Q: The target is toluene monooxygenase from Nostocales: MATIPLMAGFRGDFALILAFVENTDTMDVVAQKVAHHVIGKRLPSKKASMKVKHNERVLESHVTVAQANIQPQDYIEVFYDE

The starting antibody Fv, with heavy (HC) and light (LC) chains each numbered sequentially, is: VH: QVQLQESGPGLVKPSETLSLTCTVSGFSIKDYLWHWVRQAPGKGLEWLGVINYKGYTSYNTPFTSRLTISVDTSKNQFSLKLSSVTAADTAVYYCARSRSAYFDHWGQGTLVTVSS VL: EIVLTQSPDFQSVTPKEKVTITCRASQSVSDYLHWYQQKPDQSPKLLIKHATTLESGIPSRFSGSGSGTDFTLTINSLEAEDAATYYCQQIFSLTLTFGQGTKLEIK

Co-folded model of the target and the binder:
Amino acid sequence: MATIPLMAGFRGDFALILAFVENTDTMDVVAQKVAHHVIGKRLPSKKASMKVKHNERVLESHVTVAQANIQPQDYIEVFYDE
Amino acid sequence: QVQLQESGPGLVKPSETLSLTCTVSGFSIKDYLWHWVRQAPGKGLEWLGVINYKGYTSYNTPFTSRLTISVDTSKNQFSLKLSSVTAADTAVYYCARSRSAYFDHWGQGTLVTVSS
Amino acid sequence: EIVLTQSPDFQSVTPKEKVTITCRASQSVSDYLHWYQQKPDQSPKLLIKHATTLESGIPSRFSGSGSGTDFTLTINSLEAEDAATYYCQQIFSLTLTFGQGTKLEIK
């Protein structure tokens, strides 16, 4: 288990976010960690699930940081699946 | 080869807006983070802010009211606008590239002098 | 804001000696600290990434150590070409900061 810093954007927001995740975190958990910085502060919550995009590919919710080969300080985008 | 080149006026009058463009060649702007850093004569490095290809930004706190960083992916360029300049804004301005937040490539820098 | 304080600000050094430059962070940055070299009238150049990892193409006389708040850049057997200003830089927060710099001059 390793803690990895990620550079993140949440779709609809303007700010680049630094989020710390574990290499064993699934994309669901990653999305929630990123959302913590934005939802309820600059953007409202929604009833939709969230998705993670890395290298222009949307990753499935069960995929881990390690399985996606996400490297320290890689960029990801989080968005509601609408 | 990856090259970053700053361009813009070398002289700006006080109270006006300093405007610079960084042109990226040899590489797509989409895969990295793009920074502006400045250095006043005889002083240290001061980070100004960062932008990615989608336009997400983060600015150093003293500059949040005056600084705008923008990106034009079609031209493979990113830009800096610093409003209401004073003599304290006289510096060499560098553009720089990062992946994983260390700066592996820097432009050569351009001196901008704020003077009447 | 995370403040990085380097020591010393200036040092006059003799070739072939060992030189040690320190960087202290106001709070833990884990190992997310980098070192840059800047020669007069040049852009900064990356030396050490993640506290200890030597960047490709950098001579092995350079090394980095530390984690948390206390970091060291070491130059074993200084060469004349190493006369420069050295900066530490942290990336633990998105407000990136540099140390104030350490200038080395050759006697």

A: All structures here are computer models, and the effects on binding are predicted from them, not measured.

Q: What does HC Ala101→His do?

A: It is predicted to impair binding. This CDR-H3 alanine rests against target Gln73, and the mutant cannot be placed confidently on the target. The ring may need more room than the site offers.

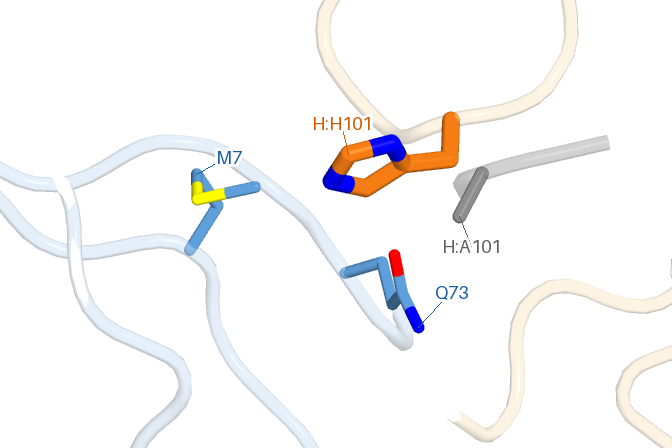
HC Ala101→His, with the old side chain gray, the new one orange, and target Met7 and Gln73 blue. Each close-up shows one of several predicted models, with close polar atoms joined by dashes; only those that persist from model to model count as bonds in the text.

Q: And next door, HC Ser100→Tyr?

A: Predicted binding is reduced. Serine only grazes target Pro72 and Gln73. Tyrosine gives no reliable complex, so crowding is just a guess.

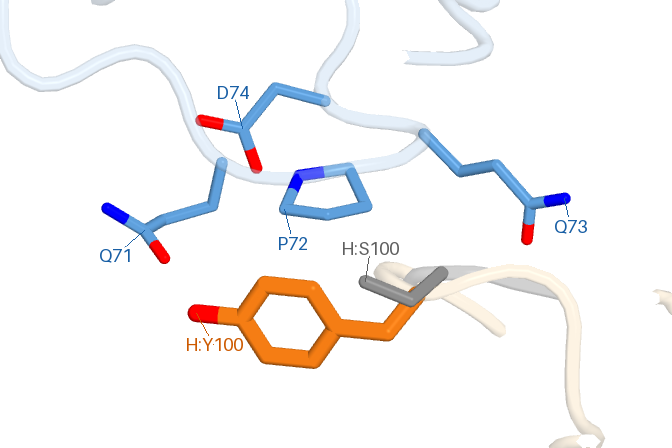
HC Ser100→Tyr beside target Gln71, Pro72, Gln73 and Asp74.

Q: What about HC Tyr53→Asn in CDR-H2?

A: That edit is predicted to be harmful. Tyrosine hydrogen-bonds to target Glu56, which the shorter asparagine may not reach, though the mutant's placement is uncertain.

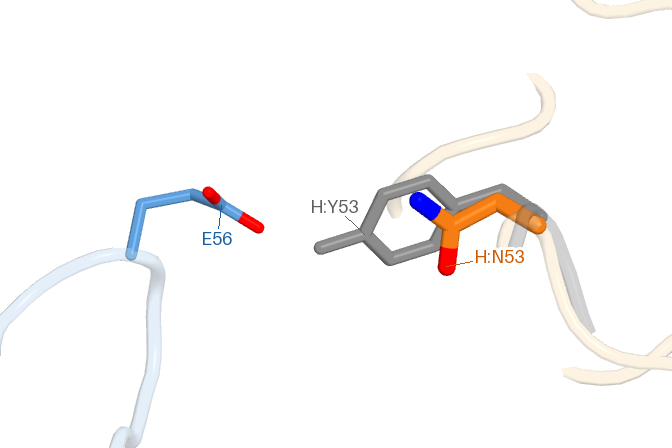
HC Tyr53→Asn, overlaid on the template's pose, near target Glu56.

Q: Suppose it comes paired, as HC Tyr53→Asn/Ser100→Thr?

A: Again predicted binding is reduced, with no dependable model. The tyrosine that bonds to target Glu56 is still missing, and threonine's own effect near Pro72 and Gln73 is unclear.

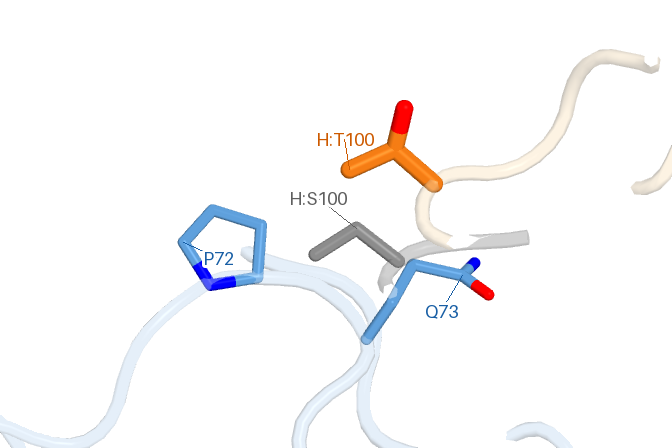
HC Ser100→Thr beside target Pro72 and Gln73.

Q: How does HC Tyr53→Met/HC Ser100→Gly/LC Tyr32→Arg fare?

A: It is predicted to impair binding. It removes both the hydroxyl that meets target Glu56 and the CDR-L1 ring lying on target Pro5. Aromatic rings suit proline's flat face, but the new contacts are unresolved and no single edit can be blamed.

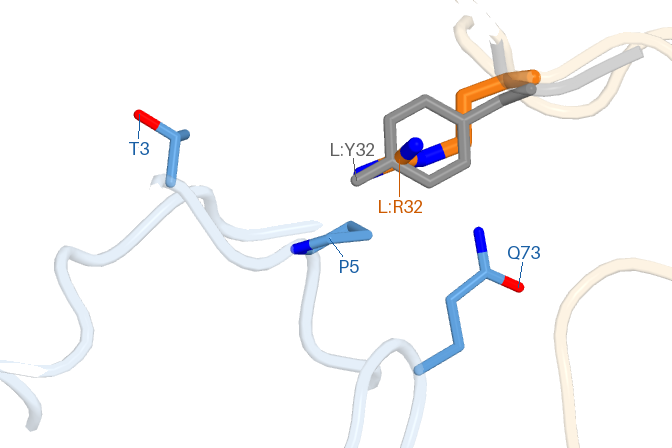
LC Tyr32→Arg, overlaid on the template's pose, with target Thr3, Pro5 and Gln73.

Q: And HC Asn52→Asp/LC Ile91→Thr?

A: The pair is predicted to be harmful. In the template, HC Asn52 hydrogen-bonds to target Tyr75, and LC Ile91 in CDR-L3 leans on target Gln73. One edit adds charge and the other trims nonpolar surface; no trustworthy structure shows which matters.

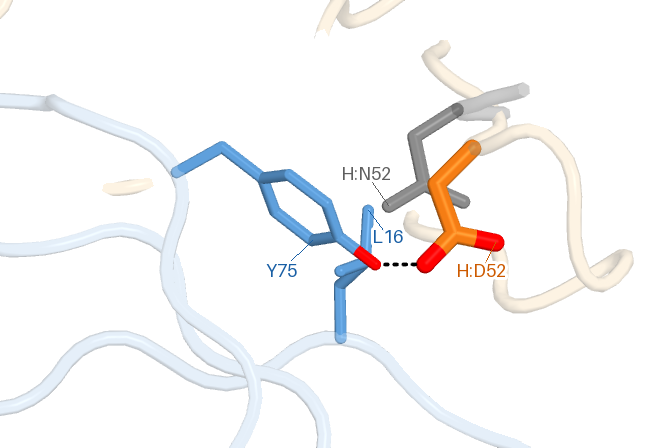
HC Asn52→Asp with target Leu16 and Tyr75.

Q: What happens with HC Asp31→Asn in CDR-H1?

A: Predicted binding is improved, and this mutant becomes the template. Aspartate has no steady partner, while asparagine brushes target Asn55 and Glu56. Removing a negative charge near that glutamate plausibly eases repulsion.

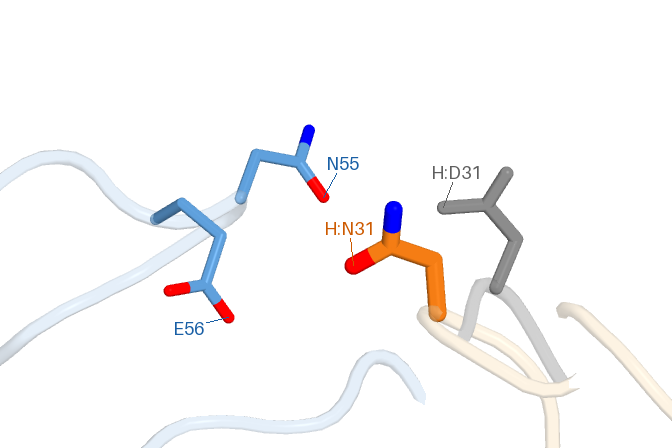
HC Asp31→Asn near target Asn55 and Glu56.

Q: From there, what of HC Tyr53→Pro/HC Ser58→Phe/LC Tyr32→Gly?

A: Predicted binding is sharply reduced, and no clear binding mode emerges. The tyrosines touching target Glu56, Pro5 and Pro72 are gone, and a bulky ring replaces a serine that skims target Leu16. Proline might also distort CDR-H2.

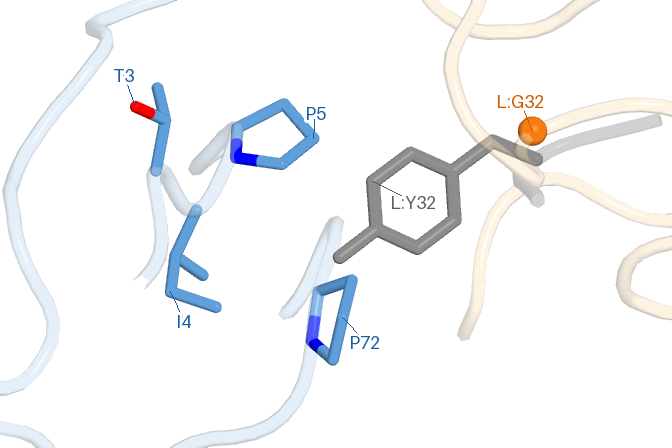
LC Tyr32→Gly, overlaid on the template's pose, with target Thr3, Ile4, Pro5 and Pro72.

Q: And HC Leu33→Phe/Ala101→Gly?

A: This is predicted to improve binding greatly, and both edits enter the template. In CDR-H1, leucine touches target Met7, whereas phenylalanine also reaches Leu16 and Tyr75. Glycine trades alanine's packing on target Gln73 for a backbone hydrogen bond.

Nearby, HC Tyr53 and Lys54 settle against target Tyr75, while HC Asn52 loses its hydrogen bond there and LC Ile91 stops packing against target Gln73. Fuller hydrophobic contact or a closer CDR-H3 could explain the gain.

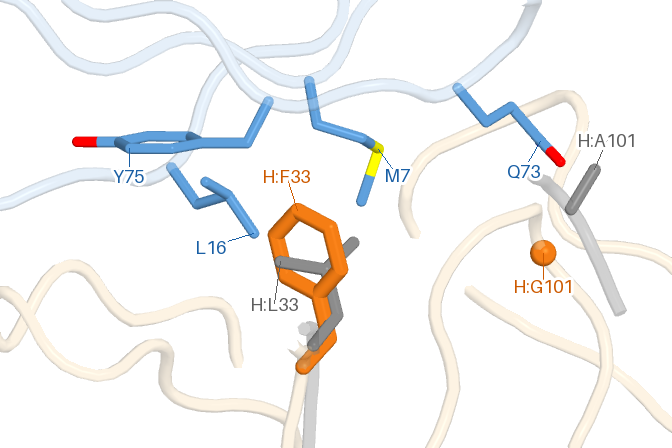
HC Leu33→Phe/Ala101→Gly with target Met7, Leu16, Gln73 and Tyr75.

Q: What does HC Asn52→Asp/Tyr56→His do?

A: It is predicted to be very harmful. HC Asn52 touches target Tyr75. HC Tyr56 lies across target Gly9, Phe10, Asp13 through Leu16, Tyr75 and Glu77, hydrogen-bonding to Glu77 and the Phe10 backbone. The mutant has no reliable placement, so its contacts cannot explain the loss.

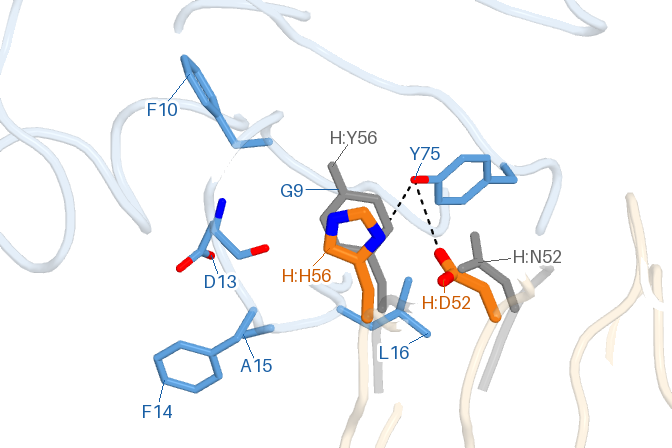
HC Asn52→Asp/Tyr56→His with target Gly9, Phe10, Asp13 through Leu16, and Tyr75.

Q: How about HC Phe33→Leu/Asn52→Asp/Lys54→Arg?

A: Predicted binding is greatly reduced, which the contacts do not readily explain. Leucine keeps phenylalanine's partners, and aspartate adds a hydrogen bond to target Tyr75. Lysine's salt bridge to target Glu77 becomes arginine bridges to both Glu56 and Glu77, still near the target's positive Lys53. HC Ser100 and LC Ile91 gain contacts with target Asp74 and Gln73 respectively, although HC positions 53 and 54 stop resting on Tyr75.

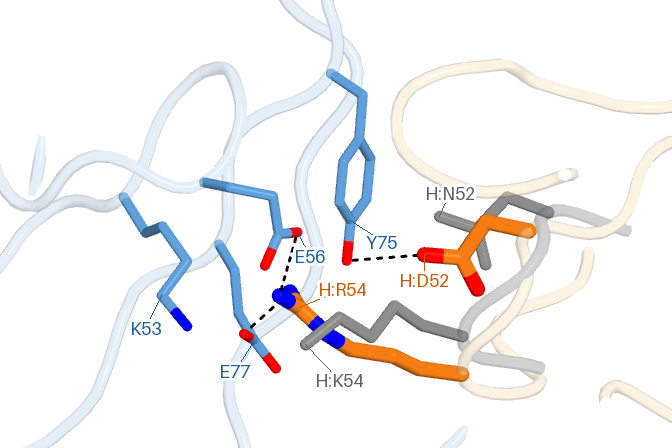
HC Asn52→Asp/Lys54→Arg with target Lys53, Glu56, Tyr75 and Glu77.

Q: And HC Asn52→Asp/Lys54→Arg, keeping HC Phe33?

A: That too is predicted to impair binding severely. The template's side chains touch target Tyr75 and Glu77, but their replacements cannot be located with confidence. The pair fares badly with either residue at HC position 33.

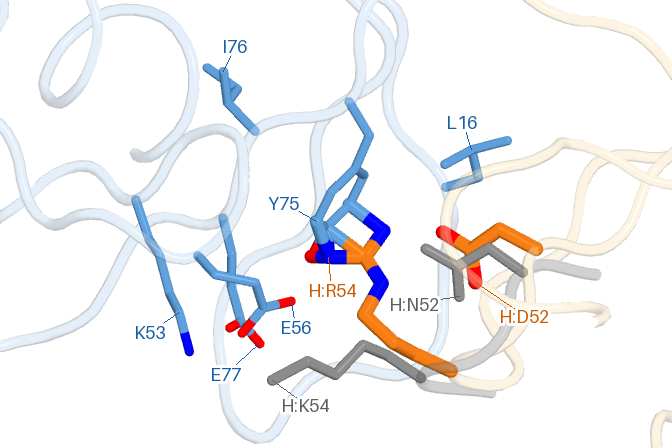
HC Asn52→Asp/Lys54→Arg amid target Leu16, Lys53, Glu56, Tyr75 and Glu77.

Q: What comes of HC Tyr53→Ile/HC Tyr56→Gln/LC Ile91→Asp?

A: Predicted binding is much reduced, with no convincing complex. Both CDR-H2 rings on target Tyr75 disappear, along with the hydroxyls that bond to Glu56 and Glu77. LC position 91, whose backbone bonds to target Gln73, also gains a charge. Any of these could contribute.

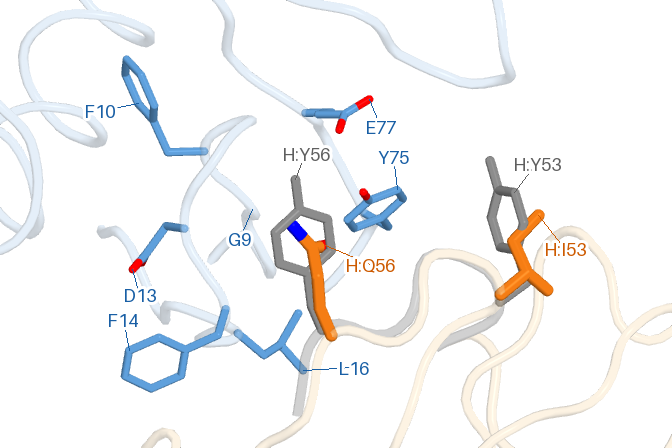
HC Tyr53→Ile/Tyr56→Gln, overlaid on the template's pose, with target Phe10, Asp13, Leu16, Tyr75 and Glu77.

Q: And HC Phe33→Leu/Asn52→Asp/Tyr56→His?

A: This combination is predicted to be helpful and becomes the template. Leucine retains target Met7, Leu16 and Tyr75, and aspartate adds a hydrogen bond to Tyr75. Histidine gives up target Tyr75 and Glu77 but bonds to the backbone of Asp13 as well as Phe10. HC Tyr53 shifts from target Glu56 and Tyr75 to Glu77, HC Asn31 packs against Glu56, and HC Lys54 is no longer close to target Lys53.

Only HC position 33 separates this from the earlier HC Asn52→Asp/Tyr56→His mutant. Perhaps leucine leaves room for an arrangement that phenylalanine blocks.

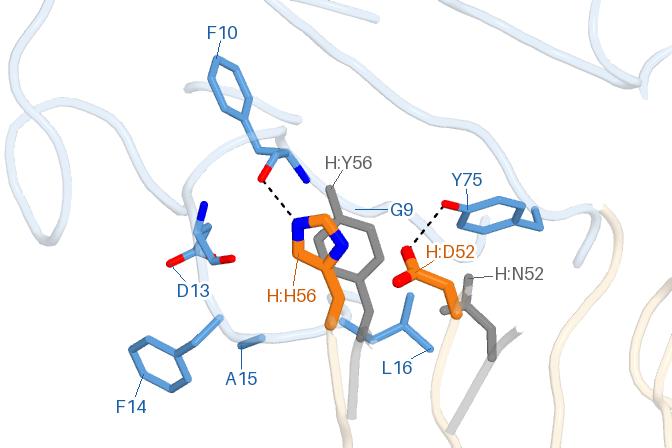
HC Asn52→Asp/Tyr56→His against target Gly9, Phe10, Asp13 through Leu16, and Tyr75.

Q: What if HC Asp52→Arg reverses that charge?

A: Predicted binding is strongly reduced. Arginine still touches target Tyr75 but loses the hydrogen bond. HC Asn31 stops packing against target Glu56 and HC Tyr53 leaves Glu77, while HC Lys54 bridges to Glu77 and nears target Lys53 again. The long cation seems to unsettle its neighbors.

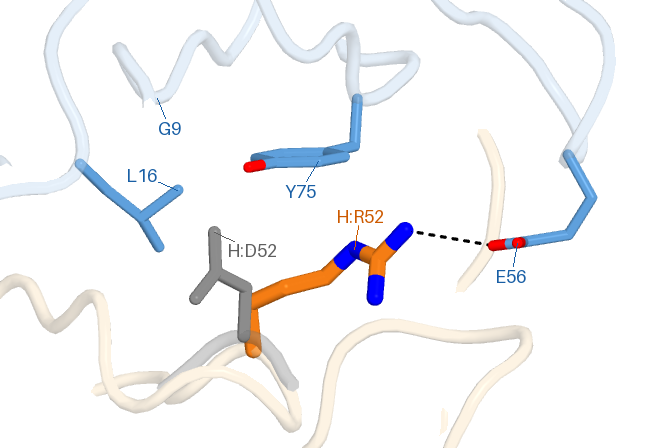
HC Asp52→Arg with target Gly9, Leu16, Glu56 and Tyr75.

Q: And LC Tyr32→Ser/Ile91→Ala?

A: Predicted binding is about unchanged, so the template stays. Tyrosine covers target Pro5, Pro72 and Gln73, whereas serine scarcely reaches Pro72. Alanine keeps the backbone bond to Gln73 and adds packing there, and HC Asp52 picks up target Leu16, possibly compensating.

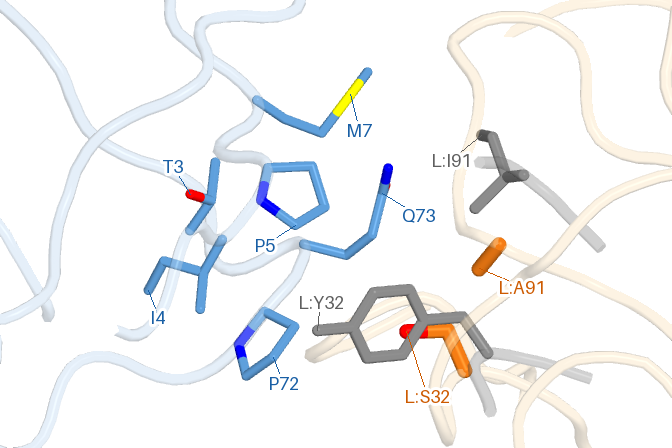
LC Tyr32→Ser/Ile91→Ala with target Pro5, Met7, Pro72 and Gln73.

Q: Which design comes out best?

A: HC Asp31→Asn/Asn52→Asp/Tyr56→His/Ala101→Gly, whose interface is confidently modelled and whose predicted binding is greatly improved over the start. Its sequence is: VH: QVQLQESGPGLVKPSETLSLTCTVSGFSIKNYLWHWVRQAPGKGLEWLGVIDYKGHTSYNTPFTSRLTISVDTSKNQFSLKLSSVTAADTAVYYCARSRSGYFDHWGQGTLVTVSS VL: EIVLTQSPDFQSVTPKEKVTITCRASQSVSDYLHWYQQKPDQSPKLLIKHATTLESGIPSRFSGSGSGTDFTLTINSLEAEDAATYYCQQIFSLTLTFGQGTKLEIK

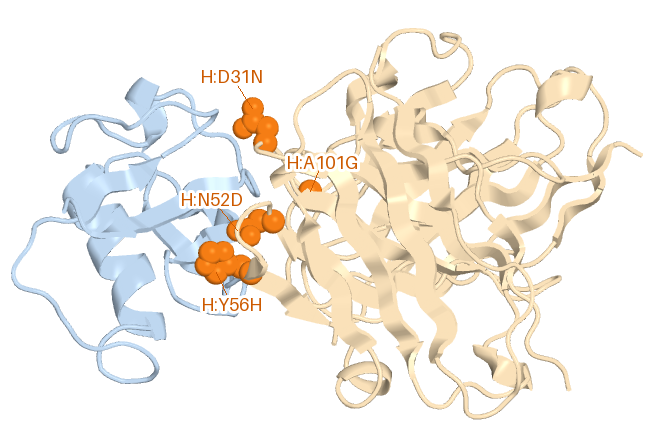
The final complex, with the target pale blue, the binder pale orange and side chains differing from the start as orange spheres.

Q: So what does this target want from a binder?

A: The predictions favor an interface centered on CDR-H2. HC His56 and the HC Thr57 backbone hydrogen-bond to the target backbone between Phe10 and Leu16, HC Asp52 bonds to Tyr75, and HC Tyr53 reaches Glu77. The aspartate and histidine are favored only as a set with HC Leu33, which covers target Met7, Leu16 and Tyr75.

They also favor neutral HC Asn31 near target Glu56, and small HC Ser100 and Gly101 near Gln73 and Asp74, though glycine is never tested alone. Hydrophobic LC Phe92 and Leu94, both unedited, cover target Phe20, Met7, Ile17 and Leu18, while LC positions 32 and 91 tolerate shrinking together.

They disfavor bulky rings at HC positions 100 and 101, replacing HC Tyr53, arginine at HC position 52, and HC Asp52 paired with Arg54, even where that adds a salt bridge.